# Side-chain replacements in a nanobody against an Actinomycetospora barrel protein

A helical proline, flanked by alanine and leucine, marks the binding site on the target, a stress-response A/B barrel domain-containing protein from Actinomycetospora. The sequence used may be one domain of that protein.

Target sequence: MAVTHVVTFSWVEGTSAATVEGILANLQEWIDRKEGLEGLTAWQAGPDLGVNEGNASFAVSASFTDRDAYLRYRDHPEHKKIIAEQIAPLIAARSAVQFEH

Starting nanobody (VHH) sequence: QVQLVESGGGPVEAGGSLRLSCAASGRTFDKLDFAWFRQAPGKEREFLSVLLWSGKSMSIADSVKGRFTMSRDPAKITVYLQMNGLKPEDTAVYYCAARRALDDLDEYVGRREFDWGQGTQVTVSS

A model of the two together, with the target as the first chain:
């Protein structure tokens, strides 16, 4: 069963666009190396468009061949490092879901 | 809940420096991230900087990059905001804030709220 992971973040107010761009670049570089990411089939991320009030600030959407591929992504050392050092300090809110399809 | 007390504010001349302190108490055995915010009269609260449990710090506000630095006293549960090159527009109430550090991606919490100090006034004269 294929799995899709969706997460949204709202940044602490005052987080600069340049900071968010740097985070996105680091995530993209990690993803592009494809080391330890067997079964990752799609990945996209970016800031909210700003066209609707009340939205989160940023989202990641990723798809996987199965649950084990998602767990490898979740537990990947570089992913954990980026989250702990760059994302988690700036998050005011986080919401996420994983679903089979 | 963590209790936070700021100190070290006061008047300072433009171009001067101040070091603000924030003393944490209560549930200090938790892994904490610390942050500094400020609020000028009639303006929204501004996120300035964060110090992670890991020891890494980040300046958040572009207006203070290169001028404000966070640090921790390794012997105490005190965090500092070193403010250099102060400008009249830095005049504000400065707030220390703390929240539990995330240990794992699986510890999803939804909203992450800070515990807040009462604030310390910084007034920069021209």
């Amino acid at each position: 069963m294929a799995v899709t992971h969706v997460v949204t973040f709202s940044w602490v107010e005052g987080t600069s666009a340049a900071t968010v761009e740097g985070i996105l670049a680091n995530l993209q570089e990690w993803i592009d190396r494809k080391e330890g990411l067997e079964g990752l089939t799609a990945w996209q991320a970016g800031p909210d468009l700003g066209v609707n009030e009340g939205n989160a600030s940023f989202a990641v959407s990723a798809s996987f061949t199965d649950r084990d591929a998602y767990l490898r992504y979740r537990d990947h050392p570089e992913h954990k490092k980026i989250i702990a050092e760059q994302i988690a300090p700036l998050i005011a809110a986080r919401s996420a879901v994983q679903f089979e399809h | 809940q963590v209790q936070l007390v700021e100190s070290g504010g006061g008047p300072v001349e433009a171009g001067g420096s101040l070091r603000l302190s924030c003393a944490a108490s209560g549930r200090t055995f938790d892994k904490l991230d610390f942050a500094w915010f400020r609020q000028a009269p009639g303006k929204e609260r501004e996120f300035l900087s964060v110090l992670l449990w890991s020891g890494k710090s980040m300046s958040i506000a572009d207006s203070v990059k290169g001028r404000f630095t966070m640090s921790r006293d390794p012997a105490k549960i005190t965090v500092y905001l070193q403010m250099n090159g102060l400008k009249p527009e830095d005049t504000a109430v400065y707030y220390c804030a703390a929240r539990r550090a995330l240990d794992d991606l699986d510890e999803y919490v939804g909203r992450r709220e800070f515990d807040w100090g009462q604030g310390t006034q910084v007034t920069v004269s021209s």

All structures and binding changes here come from a computational model, not from measurement. Residues are numbered sequentially along each chain, without an antibody numbering scheme.

At the start, the binder's CDR2 loop rests on target Glu85 and Pro89, while framework residues cover target Val12, Thr15 and Leu90. CDR3 follows the target backbone from Ala88 into the strand carrying Arg94. Every replacement is made in the binder, and each variant is compared with the working design, the best one up to that point.

## Leu52→Phe and Arg112→Thr

Together, Leu52→Phe in CDR2 and Arg112→Thr in CDR3 are expected to lower affinity. Leu52 lies against target Glu85 and Pro89, and Arg112 hydrogen-bonds to the backbone of target Ala88 and Ala92. The variant cannot be placed reliably on the target, so its contacts are unknown and neither replacement can be singled out. The starting sequence remains the working design.

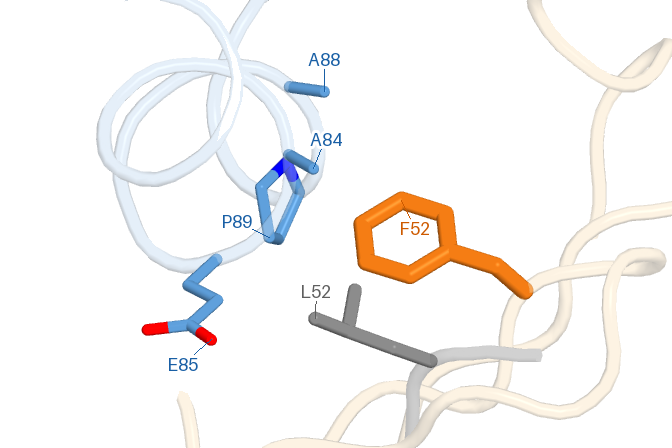
Binder Leu52→Phe near target Glu85 and Pro89, with the old side chain in gray, the new one in orange and target residues in blue. These views use one predicted model apiece and draw its polar contacts as dashes; the discussion ignores those that don't recur across predictions.

## Tyr108→Ile

The predicted effect of Tyr108→Ile in CDR3 is favorable. Tyrosine contacts target Arg94, whereas isoleucine also reaches target Ile91. The compact aliphatic side chain probably fits this nonpolar spot better, enough to offset a lost backbone hydrogen bond between binder Gly110 and target Arg94. Ile108 enters the working design.

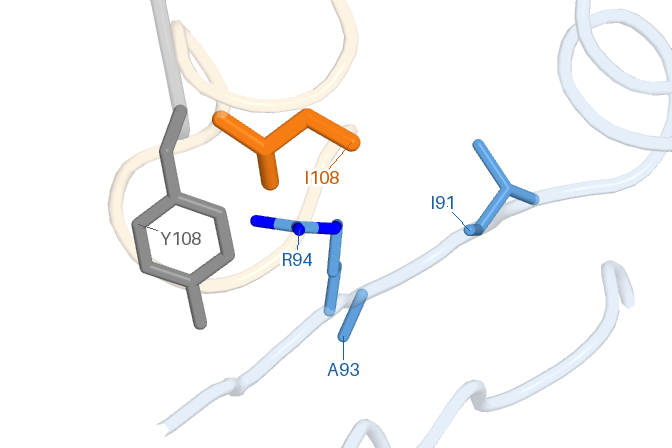
Binder Tyr108→Ile near target Ile91, Ala93 and Arg94, with the previous binder superimposed on the new pose.

## Leu105→Phe and Arg111→Lys

In the model, these two CDR3 replacements reduce binding. Leu105 sits against target Ile83, Ala88 and Arg94, and phenylalanine extends that contact to Phe9 and Ile87. However, binder Ile108 loses target Ile91, which suggests that the ring may crowd its neighbor. Position 111 only grazes the target with either side chain. Neither replacement is kept.

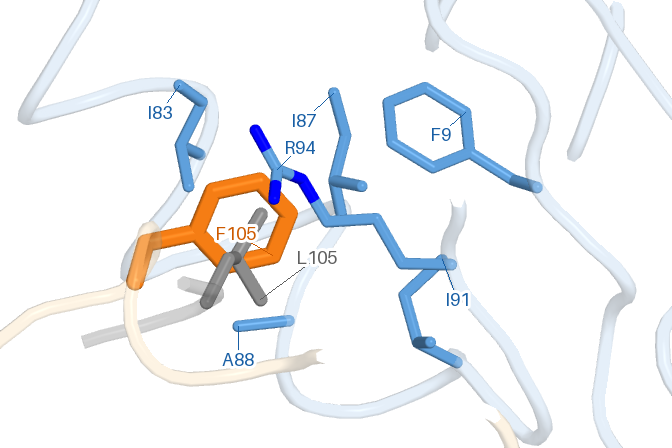
Binder Leu105→Phe among target Phe9, Ile83, Ile87, Ala88, Ile91 and Arg94.

## Arg112→Met

Predicted binding moves downward with Arg112→Met. The backbone hydrogen bond to target Ala92 survives, and binder Leu105 and Gly110 gain backbone bonds to target Arg94, so the contacts do not explain the decline. One possibility is that methionine cannot offer the side-chain hydrogen bond to target Ala88 seen in the starting design. Arg112 stays.

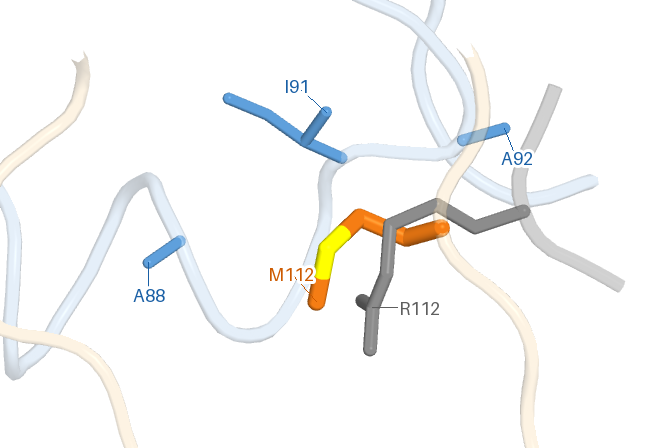
Binder Arg112→Met beside target Ala88, Ile91 and Ala92.

## Asp33→Asn and Asp106→Lys

Asp33→Asn in CDR1 with Asp106→Lys in CDR3 is expected to raise affinity. Asp33 has no consistent contact, and asparagine just brushes target Pro89. Lys106 gives up the aspartate's salt bridge to target Arg94 and lies near the like charge of target Arg74, which would ordinarily be a cost. The gain may instead come from removing a charge near the proline, or from the backbone bonds that binder Leu105 and Gly110 form with target Arg94. Both replacements are carried forward.

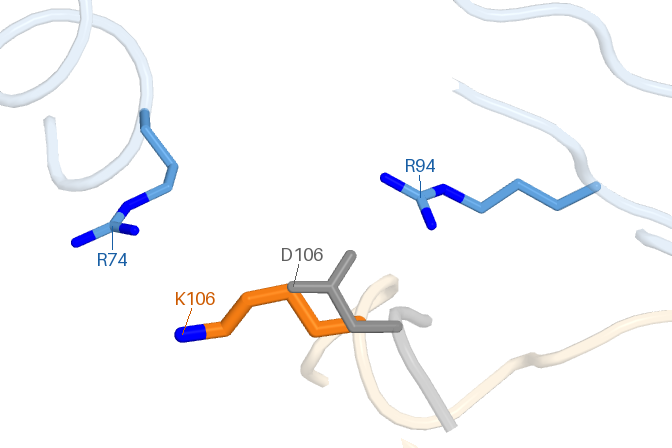
Binder Asp106→Lys near target Arg74 and Arg94.

## Met58→Ile and Arg111→Asp

The computed effect of Met58→Ile in CDR2 with Arg111→Asp is detrimental. Methionine covers target Gln86 and Leu90, but isoleucine meets Glu85 instead, and Asp111 makes only marginal contact where arginine rested on target Ala93. Binder Phe47 gains a backbone bond to target Gly14, while Ile108 and Gly110 lose their hold on target Arg94. Either disturbed region could account for the decline, and the variant is set aside.

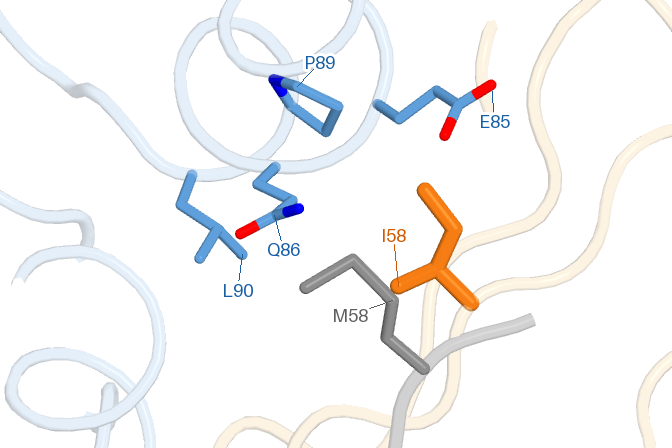
Binder Met58→Ile near target Glu85, Gln86, Pro89 and Leu90.

## Leu102→Met and Ile108→Phe

This CDR3 pair leaves predicted binding essentially as it was. Position 102 only skims target Ala88 as either leucine or methionine. Phe108 retains target Ile91 and Arg94 and adds Ala92 and Ala93, yet the broader contact brings no net benefit. The working design is unchanged.

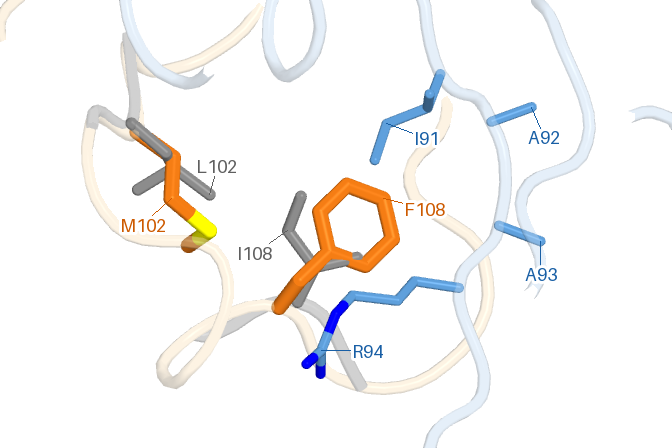
Binder Ile108→Phe and Leu102→Met, shown with target Ile91, Ala92, Ala93 and Arg94.

## Met58→Leu and Lys106→Glu

According to the model, binding moves upward with Met58→Leu and Lys106→Glu. Leucine keeps target Leu90 and trades Gln86 for the nonpolar Pro89. Glutamate lies against target Arg74 and restores a salt bridge to Arg94, a natural match for these basic residues.

Binder Ser59 also gains contact with target Thr19 and Leu90 and a hydrogen bond to the Ser16 backbone. These gains appear to outweigh the loss of contacts from binder Lys56 to target Glu85 and from binder Ile60 to target Leu90. Both replacements are retained, although their separate contributions are unknown.

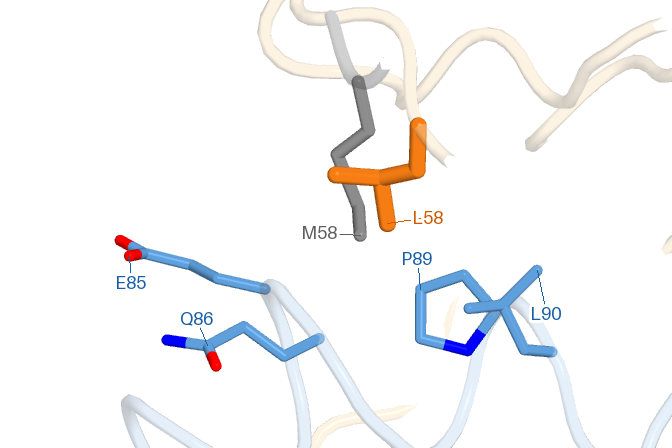
Binder Met58→Leu near target Glu85, Gln86, Pro89 and Leu90.

## Arg99→His and Asp103→Gly

These CDR3 replacements are expected to lower affinity sharply, and the model finds no dependable pose. Arg99 hydrogen-bonds to the backbone of target Ala88, Pro89 and Ile91, a network that the shorter histidine is unlikely to reproduce. Gly103 also lacks the side chain that rested on target Ala84 and may loosen the loop. Both are rejected.

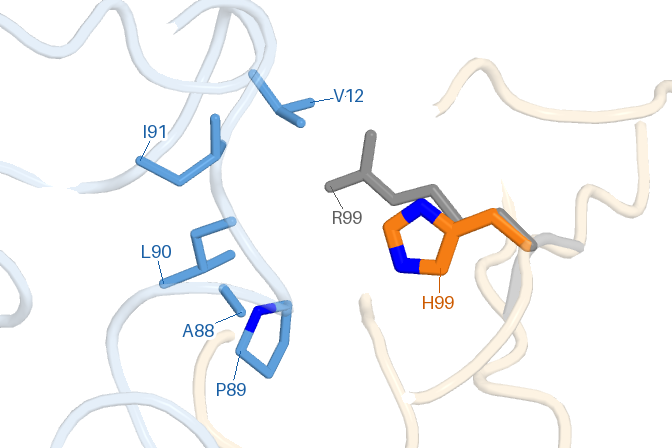
Binder Arg99→His near target Val12 and Ala88 to Ile91, with the variant superimposed on the earlier pose.

## Leu58→Arg and Glu106→Gly

The predicted effect of Leu58→Arg with Glu106→Gly is strongly detrimental. Arginine brings a charge to the position that covered target Pro89 and Leu90, and glycine cannot form the salt bridge to target Arg94. No reliable pose emerges to separate these possible causes. Leu58 and Glu106 remain.

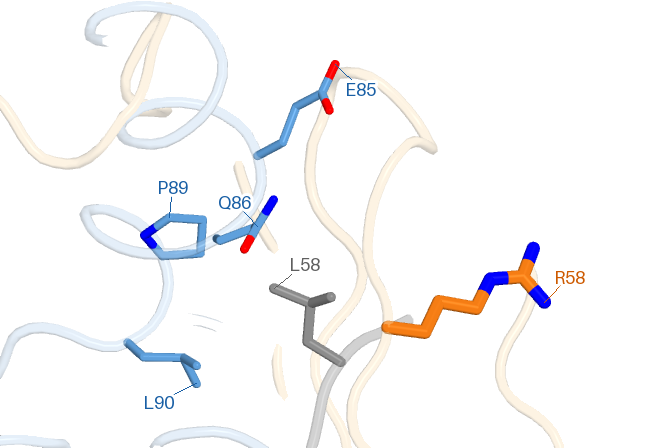
Binder Leu58→Arg near target Glu85, Gln86, Pro89 and Leu90, with the variant superimposed on the earlier pose.

## Val50→Trp and Ser59→Leu

These CDR2 replacements greatly reduce modelled binding. Valine touches target Pro89 and Leu90, whereas tryptophan keeps only Pro89. Leu59 retains target Thr19 but loses Leu90 and the serine's hydrogen bond to Ser16. Binder Ile108 gains target Ala88, but contacts with target Thr15, Glu85 and Ile87 are lost elsewhere, suggesting that the added bulk unseats the binder. Neither is kept.

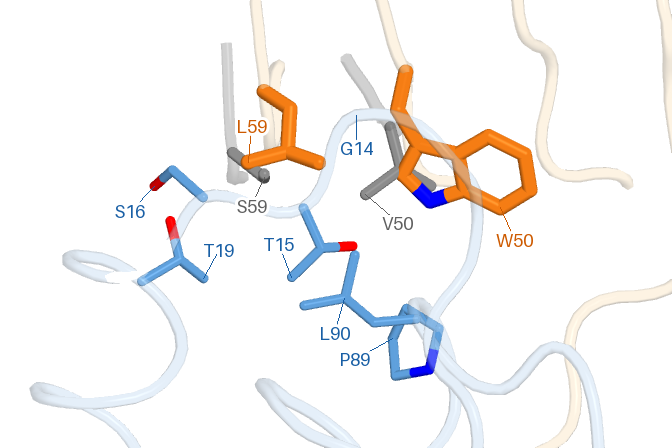
Binder Ser59→Leu and Val50→Trp near target Thr15, Ser16, Thr19, Pro89 and Leu90.

## Ile108→Phe

Predicted binding moves downward with Ile108→Phe alone. The ring keeps the contact and backbone bond with target Arg94 but loses Ile91. Distant contacts also rearrange: binder Lys56 regains its salt bridge to target Glu85, for example, while binder Leu58 leaves target Leu90. The earlier, neutral result with Phe108 involved a different working design and a second replacement, but the ring improves on isoleucine in neither case. Ile108 stays.

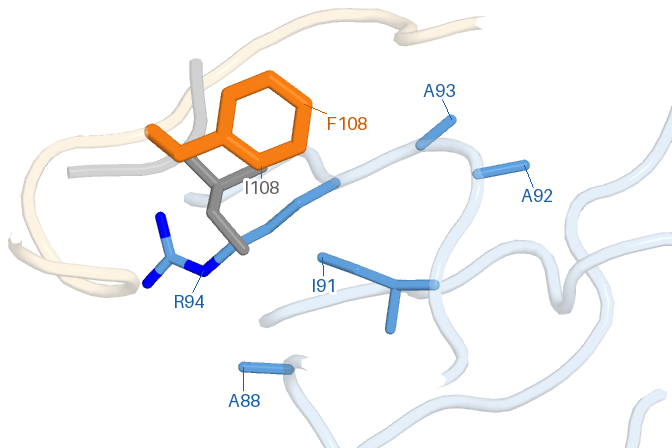
Binder Ile108→Phe near target Ala88 and Ile91 to Arg94.

## Leu52→Thr and Asp104→Ser

Leu52→Thr with Asp104→Ser in CDR3 is expected to raise affinity. Threonine keeps target Pro89 and releases Glu85, while position 104 remains peripheral, grazing target Ile83 and now Lys80. Binder Asn33 settles onto target Pro89, and binder Ser59 exchanges target Leu90 for Thr15, although binder Asp103 leaves target Ala84. A smaller residue at 52 may allow a closer fit around the proline, but neither replacement is tested alone. Both join the working design.

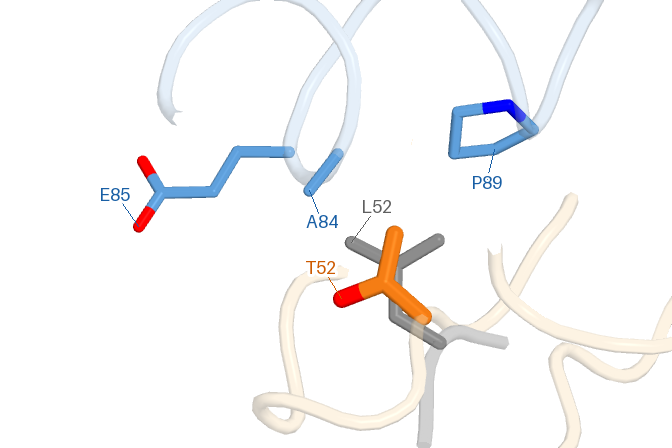
Binder Leu52→Thr near target Ala84, Glu85 and Pro89.

## Leu102→Phe and Asp103→Gly

The computed effect of this pair is strongly detrimental. Position 102 makes only glancing contact before and after. Asp103 forms a salt bridge with target Lys80 in the working design, and glycine removes it. Binder Asn33 also loses target Pro89, Arg99 its bond to target Ala88, and Leu105 its contact with target Ile87, though Ile108 gains target Ala88. Both variants containing Gly103 fare very poorly, which suggests, without isolating the cause, that the aspartate helps position CDR3. The pair is discarded.

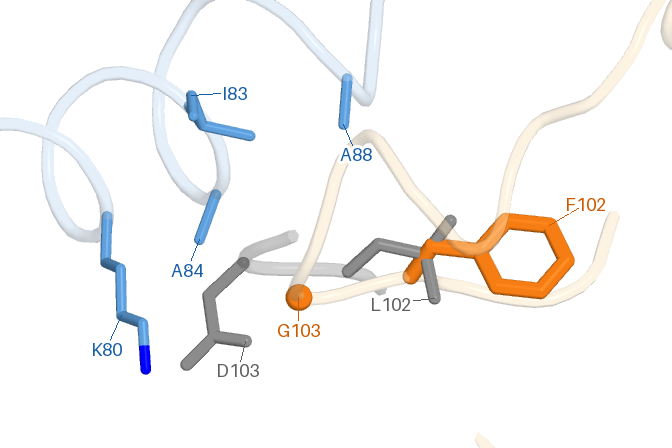
Binder Asp103→Gly and Leu102→Phe near target Lys80, Ile83, Ala84 and Ala88.

## Arg111→Lys

On its own, Arg111→Lys leaves predicted binding about the same. Both side chains are positive and only brush target Ala92 and Ala93. This points to Phe105 as the likelier cause of the earlier decline with Lys111, although the working design has since changed. Arg111 is retained.

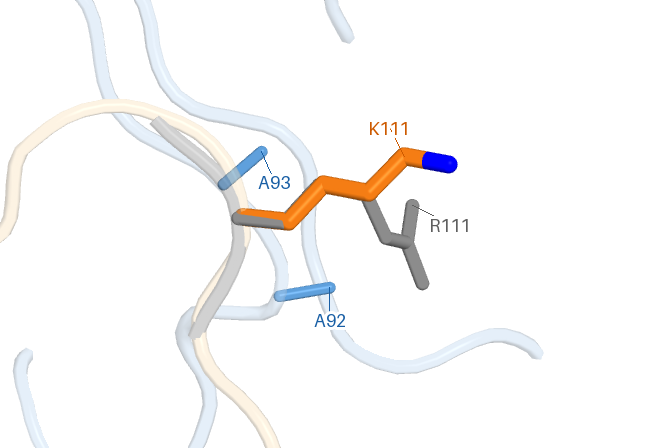
Binder Arg111→Lys beside target Ala92 and Ala93.

## Leu58→Arg

With Leu58→Arg alone, predicted binding moves steeply downward. Leucine covers target Gln86, Pro89 and Leu90, whereas arginine finds no lasting contact. Binder Asn33 loses target Pro89 and binder Ser59 loses target Thr15 and Ser16, and new contacts with target Glu85 and Ala92 do not compensate. The largely nonpolar patch appears to exclude a long, charged side chain, which could also explain the earlier result with Arg58. Leu58 stays.

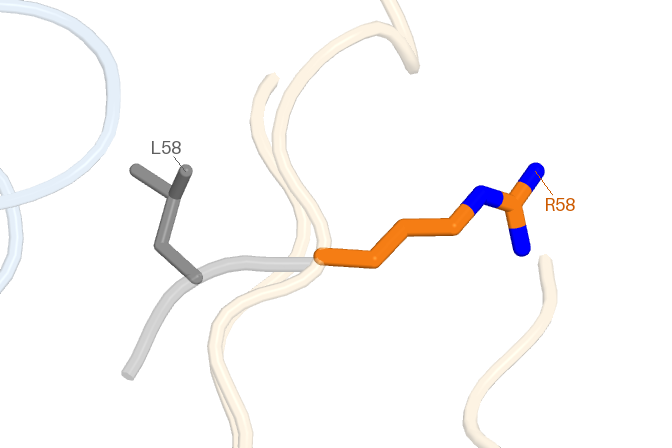
Binder Leu58→Arg, with the previous binder superimposed on the new pose.

## The resulting design

The best design carries Asp33→Asn, Leu52→Thr, Met58→Leu, Asp104→Ser, Asp106→Glu and Tyr108→Ile. Its predicted binding is far better than that of the starting nanobody, and its interface is modelled with confidence.

Final sequence: QVQLVESGGGPVEAGGSLRLSCAASGRTFDKLNFAWFRQAPGKEREFLSVLTWSGKSLSIADSVKGRFTMSRDPAKITVYLQMNGLKPEDTAVYYCAARRALDSLEEIVGRREFDWGQGTQVTVSS

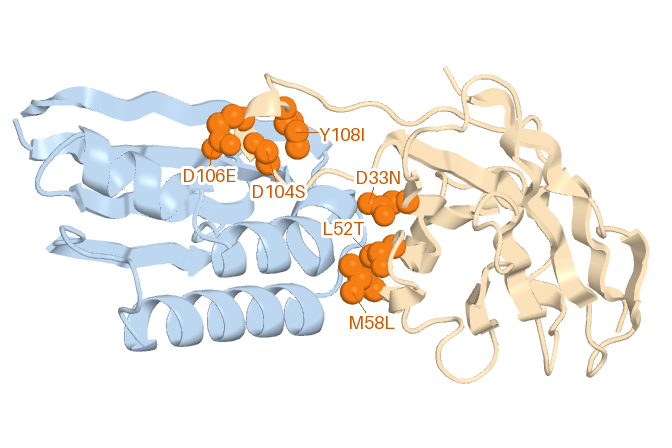
The final complex, with the target in pale blue, the binder in pale orange and side chains that differ from the start as orange spheres.

## What the target wants from a binder

The predictions favor close, mostly nonpolar cover of target Pro89 and Leu90 by side chains of modest size. Binder Leu58 and Val50 provide it, with Thr52 and Asn33 alongside. Binder Ser59 hydrogen-bonds to the target Ser16 backbone, and Phe37, Phe47 and Phe114 cover target Val12.

In CDR3, they favor aliphatic residues, with Leu105 against target Phe9, Ile83 and Ile87, and Ile108 against target Ile91. Binder Arg99 and Arg112 donate hydrogen bonds to the target backbone around Ala88, and the loop's own backbone bonds to target Ala92 and Arg94. Acidic binder residues meet the target's positive charges, Asp103 at Lys80 and Glu106 at Arg74 and Arg94, although the improved variant with Lys106 shows that the latter pairing is not essential. Position 111 accepts arginine or lysine.

The clearest things to avoid, supported by single replacements, are arginine at 58, methionine at 112 and aromatic residues at 108. Paired replacements also argue, less directly, against added bulk at 50, 52, 59 and 105, histidine at 99 and glycine at 103.